# A nanobody against a DUF3598 protein, side chain by side chain

The starting design was a nanobody that sat with all three CDR loops against the strands and neighbouring loops of its target, a DUF3598 domain-containing protein from Synechococcales.

Target sequence: MTQAFSASSVRADWSPSPEPKQWQQLRQSLLPGDSWRFVDATSTDQLEAGEYIRRPRTVGDSVELDAGLILKKADQPEWSVRVVPMRAVCPEDRLERKDANGGWTPYPGRAVTAVRVRWICSL

Starting nanobody: QVQLQESGGGLVQPGGSLRLSCAASGTTDIPLDLGWYRQAPGKERELVASIDYAGGANYAESVEGRFTISRDNVKNTLYLQMNSLKPEDTAMYYCRDYDYQSWGQGTQVTVSS

In silico complex, binder last:
């Protein structure tokens, strides 16, 4: 748990593990362009997933970026790819995603979202 | 576009249980992030629970410990198991797909004393 005061912190308390070799091959084959940085991989009985970001850019108190997802359902051979423009709102430890009108929509996230935002905001 | 259809609402006594379902169709891929919202008469729509493609869940404090969100990525179906229901849980419940910013039509849950 981070400190209990309201002061801003740019120091991350978590960072990604090194990219596994199998995911390096998938990233190179499937994600468009380059500059993708590995965040995490998940394997369940229904799903394989690789999570990436690229091109973090500070804009005011936020960091804008692309999220890249490489996904495969366990019962299918095909991989799918999604690229989602997002921003980390650093003072609030939360994410937003770009909506169809070009604006930013708050993203409810999950338990690990704040930890990942602090890491993104430390880059 | 994804199409969402909720079901499983109804009338139940306090302390009872219901299980809501939301079938997702109209996409060739796994919906990434899904959630349940609710809206009581005269109130704003509020988040109840969300779940990502990998099963990571988040809950509103008012329902944590009583409700469980889950998903079946083979059936493309989202679930909400609601236990220990209270009159305050009475609302129209909506399924949401955050990737397409889509909503279902809703299913009514009524908990009457």
């Amino acid at each position: 748990m981070t400190q209990a005061f309201s002061a801003s912190s740019v120091r991350a308390d978590w960072s990604p593990s090194p990219e596994p070799k199998q995911w390096q091959q998938l990233r190179q084959s499937l994600l468009p362009g380059d500059s993708w940085r590995f965040v995490d991989a998940t394997s369940t009985d229904q799903l394989e997933a690789g999570e990436y970001i690229r091109r973090p850019r500070t804009v005011g108190d936020s960091v804008e970026l692309d999220a890249g997802l490489i996904l495969k359902k366990a019962d299918q051979p095909e991989w799918s790819v999604r690229v989602v423009p997002m921003r980390a709102v650093c003072p609030e430890d939360r994410l937003e995603r770009k909506d169809a009108n070009g604006g930013w929509t708050p993203y409810p996230g999950r338990a690990v979202t704040a930890v990942r935002v602090r890491w993104i905001c430390s880059l | 576009q994804v199409q969402l259809q909720e079901s499983g609402g109804g009338l139940v006594q306090p302390g009872g249980s219901l299980r809501l379902s939301c079938a997702a169709s109209g996409t060739t891929d796994i919906p990434l992030d899904l959630g349940w919202y609710r809206q009581a008469p005269g109130k704003e729509r509020e988040l109840v629970a969300s779940i990502d493609y990998a099963g990571g869940a988040n809950y509103a404090e008012s329902v944590e410990g009583r409700f469980t969100i889950s998903r079946d990525n083979v059936k493309n179906t989202l679930y909400l198991q609601m236990n220990s229901l209270k009159p305050e849980d009475t609302a129209m419940y909506y399924c949401r797909d955050y990737d397409y910013q889509s909503w279902g039509q809703g299913t009514q849950v009524t908990v009457s004393s």

Numbering runs sequentially along each chain, not by an antibody scheme. The structures and outcomes were computed rather than measured, so any effect on binding, however believable, is a prediction.

In CDR1, Ile30 lay against the target's Leu47 and Lys73, and Leu32 against its Leu69 and Arg82. In CDR2, Tyr53 covered the target's Leu47, Ala49, Leu69 and Leu71 and hydrogen-bonded to its Glu51, while Asp52 paired with its Arg110. CDR3's Asp99 formed salt bridges with the target's Arg82 and Arg97. Each variant was compared with the baseline, the best design up to that point.

## CDR1, CDR3 and the target's arginines

Threonine in place of Leu32, together with tryptophan in place of Tyr100, scored below the starting design. The variant could not be placed on the target with confidence. Tyr100 had made no steady contact, whereas Leu32 had rested on the target's Leu69 and Arg82. A short, polar threonine may have covered that surface poorly, though either mutation could have been responsible.

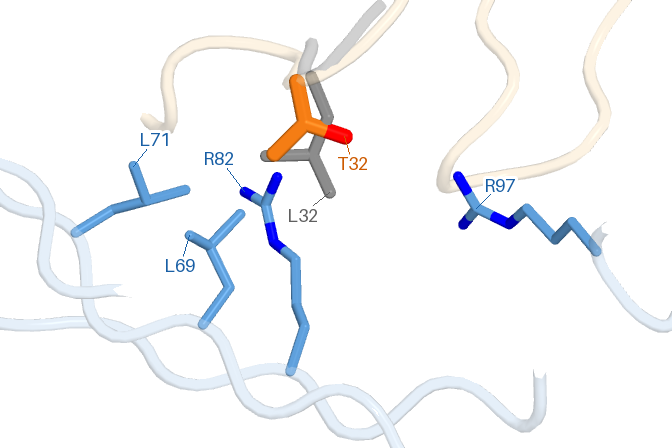
Threonine in place of Leu32 near the target's Leu69 and Arg82, with the old side chain gray, the new one orange and target residues blue. Throughout, dashed lines are the polar contacts of just the one model drawn; only those that persist from model to model count as bonds in the text.

With glutamate in place of both Asp99 and Gln101, the design scored above the baseline. Glu99 kept the salt bridge to the target's Arg82 but not to its Arg97. Glu101 lay against the target's Asp99, as glutamine had, and gained a hydrogen bond to the target's Ala100 backbone. A lost bridge and neighbouring like charges make the gain hard to explain from contacts. Both glutamates were carried forward.

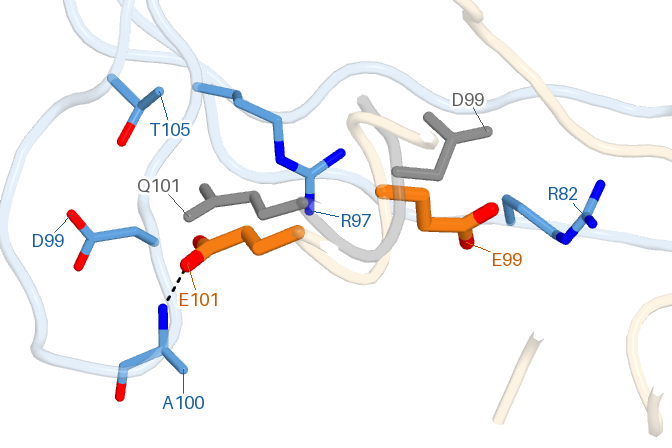
Glutamate in place of Asp99 and Gln101, with the target's Arg82, Arg97, Asp99 and Ala100.

Phenylalanine in place of Leu32, paired with isoleucine in place of Arg96, scored below the new baseline. The ring still met the target's Leu69 but touched its Tyr107 instead of its Arg82. Arg96 had only grazed the target's Thr105, and isoleucine found no lasting partner. Hydrogen bonds also changed elsewhere, so the larger ring may have shifted the fit.

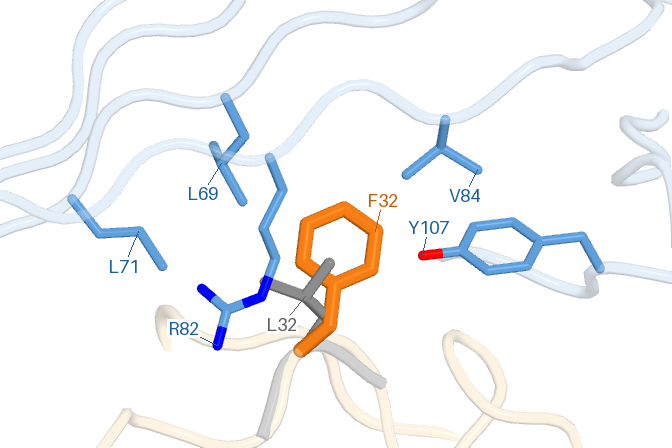
Phenylalanine in place of Leu32, among the target's Leu69, Arg82 and Tyr107.

On its own, histidine in place of Glu101 scored below the baseline. It removed the like-charge pairing with the target's Asp99, kept the bond to its Ala100 backbone and added contact with its Thr105. Those local changes do not explain the drop, although farther away the binder's Asn58 lost a hydrogen bond to the target's Pro108 backbone.

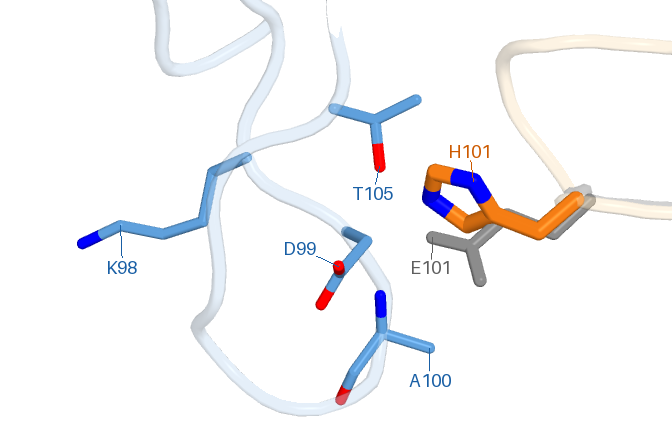
Histidine in place of Glu101, beside the target's Asp99, Ala100 and Thr105.

A variant with aspartate in place of both Gly56 and Glu99 scored below the baseline. Asp56 settled against the target's Arg110, which glycine had only brushed, and the binder's Asp99 again bridged the target's Arg82 and Arg97. Asn58 lost its hydrogen bond here too. Extra contact with arginines was not enough to improve the prediction.

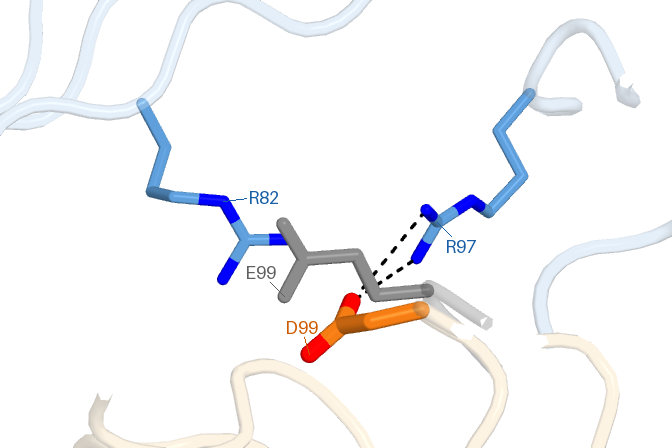
Aspartate in place of Glu99, facing the target's Arg82 and Arg97.

Combining phenylalanine in place of Leu32 with methionine in place of Glu99 gave a design that scored below the baseline. Phe32 lay on the target's Leu69 and Leu71, again leaving its Arg82. Methionine touched that arginine but, being uncharged, could not form a salt bridge. Either change could have accounted for the drop.

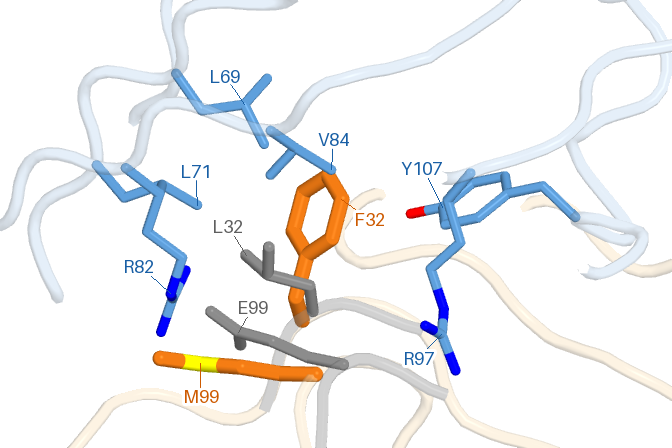
Phenylalanine in place of Leu32 and methionine in place of Glu99, near the target's Leu69, Leu71 and Arg82.

## Around the target's leucine patch

Serine in place of Ile30 scored far below the baseline. It still touched the target's Lys73, but the backbone hydrogen bond to the target's Arg82 disappeared. The binder's Tyr53 also came off the target's Leu71, and its Asn73 lost backbone bonds to the target's Gln46 and Lys73. Such widespread losses suggest that a hydrophobic side chain here helped seat the surrounding loops.

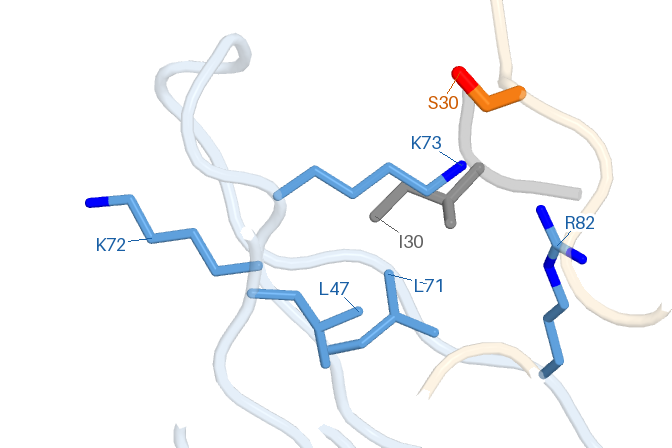
Serine in place of Ile30, with the target's Leu47, Leu71, Lys73 and Arg82.

The variant carrying valine in place of Ile30 and leucine in place of Ala54 scored above the baseline. Valine preserved isoleucine's contacts and also touched the target's Leu47. Leu54 stayed on the target's Thr42 and reached its Arg110, whose long carbon stem offers a surface for nonpolar packing. Both mutations joined the baseline, though this comparison could not divide the credit.

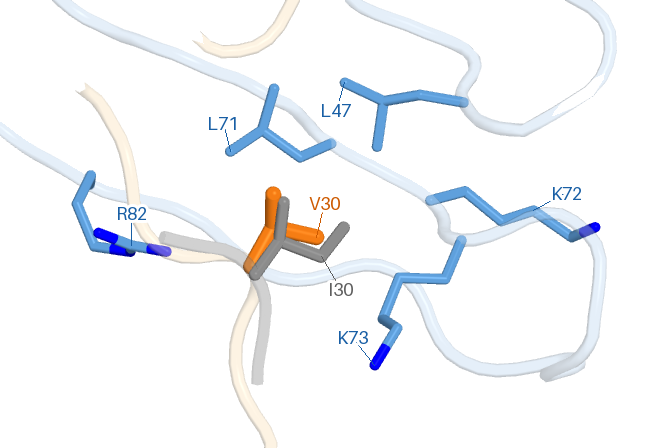
Valine in place of Ile30, with the target's Leu47, Lys73 and Arg82.

Asparagine in place of Tyr53 scored far below this baseline, and no reliable binding arrangement emerged. Tyrosine had spread over the target's Leu47, Ala49, Leu69 and Leu71 while hydrogen-bonding to its Glu51. Asparagine can form hydrogen bonds too, but probably lacked the reach and nonpolar surface this patch needed.

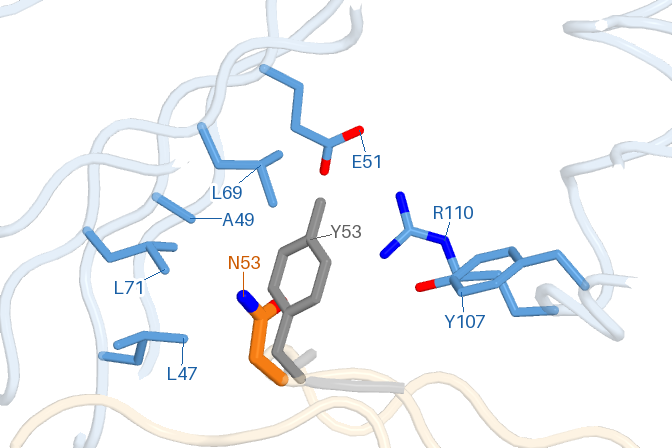
Asparagine in place of Tyr53, by the target's Leu47, Ala49, Glu51, Leu69 and Leu71.

With glutamine in place of Leu32 and valine in place of Tyr53, the design scored far below the baseline. Gln32 left the target's Leu69 and only skimmed its Arg82, and Val53 retained just the target's Leu71. CDR1 appeared to slip, with Pro31 taking over Val30's contacts to the target's Lys73 and Arg82. Together, the mutations probably left too much of the leucine patch uncovered.

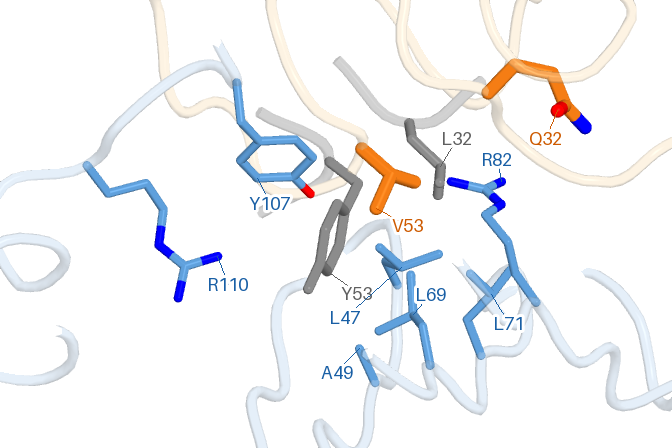
Glutamine in place of Leu32 and valine in place of Tyr53, near the target's Leu69, Leu71 and Arg82.

Phenylalanine in place of Val30, alongside isoleucine in place of Tyr53, scored below the baseline. Phe30 exchanged the target's Leu47 for its Leu71 and kept its other contacts. Ile53 reached only the target's Leu47 and could not hydrogen-bond to its Glu51. Hydrophobicity alone seemed a poor substitute for tyrosine's shape and hydroxyl.

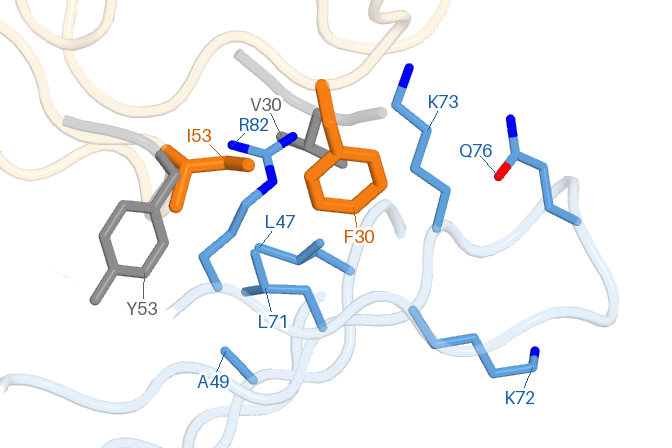
Phenylalanine in place of Val30 and isoleucine in place of Tyr53, around the target's Leu47, Leu71 and Lys73.

## Across the three CDR loops

A design with alanine in place of Leu54 and arginine in place of Glu101 scored far below the baseline. Alanine lost the target's Arg110 and scarcely reached its Thr42. In this baseline Glu101 had paired with the target's Arg97, whereas Arg101 paired with the target's Asp99. The new salt bridge apparently did not make up for the lost packing and the old pairing.

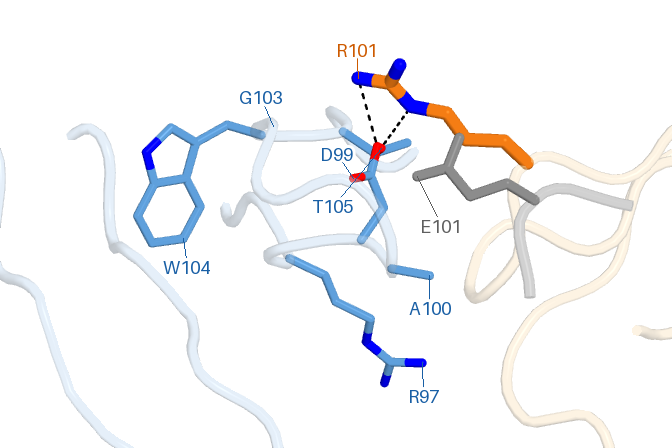
Arginine in place of Glu101, near the target's Arg97 and Asp99.

Aspartate in place of Glu99, now as a lone mutation, scored below the baseline. It added a salt bridge to the target's Arg97 and kept the one to its Arg82, but no longer packed against Arg82. Glutamate's extra methylene may have given a closer fit, which would also help explain the earlier gain from the paired glutamates.

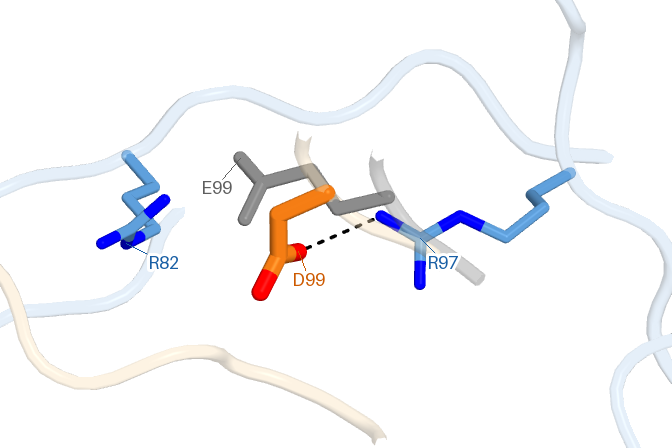
Aspartate in place of Glu99, with the target's Arg82 and Arg97.

Isoleucine in place of Val30 scored level with the baseline, so valine stayed. Isoleucine kept valine's contacts and added the target's Leu71, while the binder's Tyr98 lost a backbone bond to the target's Arg97. Since either branched residue served, Leu54 was the likelier source of the gain when it arrived with Val30.

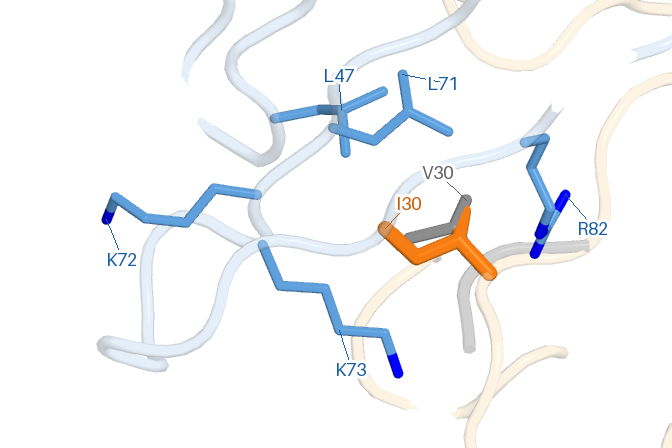
Isoleucine in place of Val30, against the target's Leu47, Leu71 and Lys73.

Tryptophan in place of both Ser50 and Leu54 scored far below the baseline and left the nanobody's position uncertain. Ser50 had touched the target's Pro108, and Leu54 its Thr42 and Arg110. The bulky rings may have crowded CDR2, but there were no dependable contacts to confirm this.

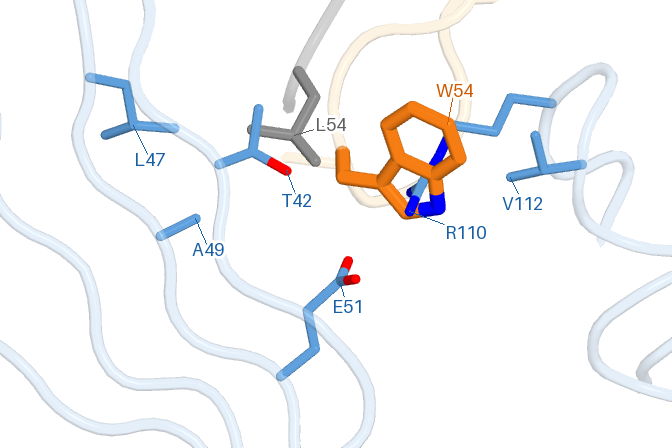
Tryptophan in place of Leu54, with the variant laid onto the earlier design's pose near the target's Thr42 and Arg110.

With arginine in place of Tyr98, the design scored above the baseline, and the mutation was kept. The backbone bond to the target's Arg97 survived, while contact with its Pro108 was lost. Elsewhere the binder's Asn58 settled on that proline, Leu54 reached the target's Ala49, and Glu99 leaned on its Arg97. Arg98 gained no partner of its own, so the benefit may have come indirectly through this repacking.

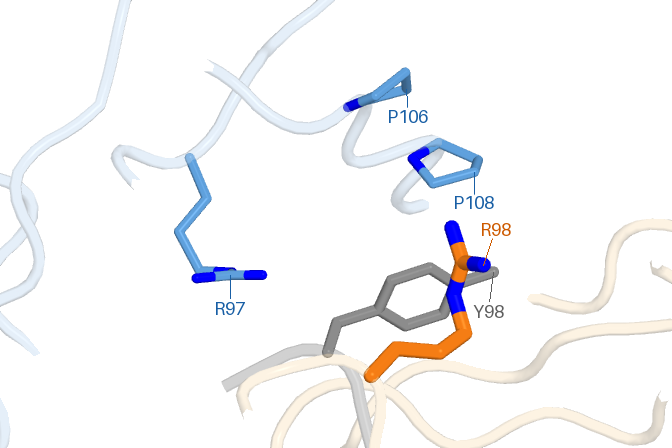
Arginine in place of Tyr98, beside the target's Arg97 and Pro108.

Phenylalanine in place of Tyr53, with glutamate in place of Leu54, scored far below the baseline. Phe53 still covered the target's leucines but had no hydroxyl for its Glu51. Glu54 gave up the target's Thr42 and Ala49, sat near the like charge of Glu51, and formed a salt bridge with the target's Arg110 as the binder's Asp52 lost its own. Both the missing hydrogen bond and the crowding of acids could have contributed.

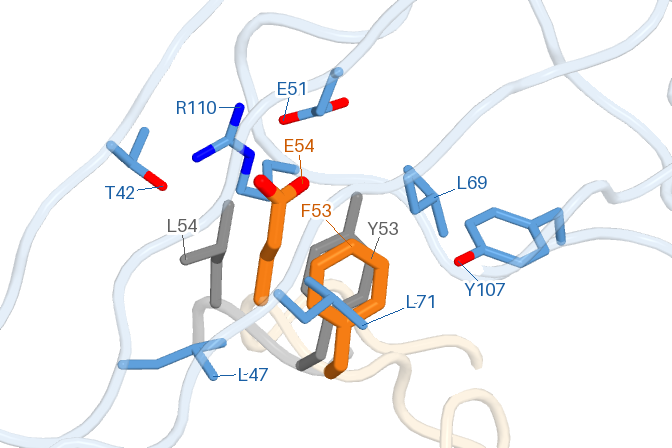
Phenylalanine in place of Tyr53 and glutamate in place of Leu54, near the target's Glu51, Leu69, Leu71 and Arg110.

## The whole interface

The best design carried Val30, Leu54, Arg98, Glu99 and Glu101. It scored far above the starting design, and its interface was predicted with confidence.

Final nanobody: QVQLQESGGGLVQPGGSLRLSCAASGTTDVPLDLGWYRQAPGKERELVASIDYLGGANYAESVEGRFTISRDNVKNTLYLQMNSLKPEDTAMYYCRDREYESWGQGTQVTVSS

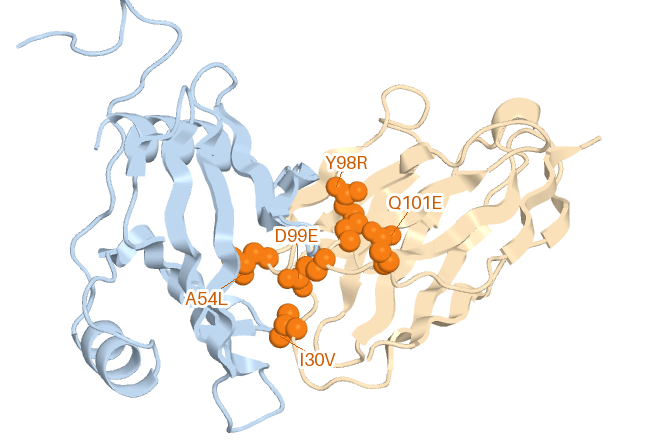
The final complex, with the target pale blue, the binder pale orange and the side chains that differ from the start as orange spheres.

## What this target wants from a binder

The predictions favored a hydrophobic core built around the binder's Tyr53, with its ring on the target's Leu47, Leu69 and Leu71 and its hydroxyl on the target's Glu51. Around it, they favored valine or isoleucine at binder position 30 and leucine at 32 and 54, although replacements at 32 and 54 were only tested alongside other mutations.

Toward the target's arginines, the favored design kept Asp52 paired with the target's Arg110 and used glutamate rather than aspartate at 99 to meet its Arg82. Glutamate was preferred to histidine at 101, and arginine to tyrosine at 98, for less clear reasons.

The predictions argued against small polar residues at 30 or 53 and, more tentatively, against phenylalanine at 32, paired tryptophans in CDR2 and an acid at 54. Adding a salt bridge did not reliably help, and the better designs combined their charge pairs with well-fitted nonpolar packing.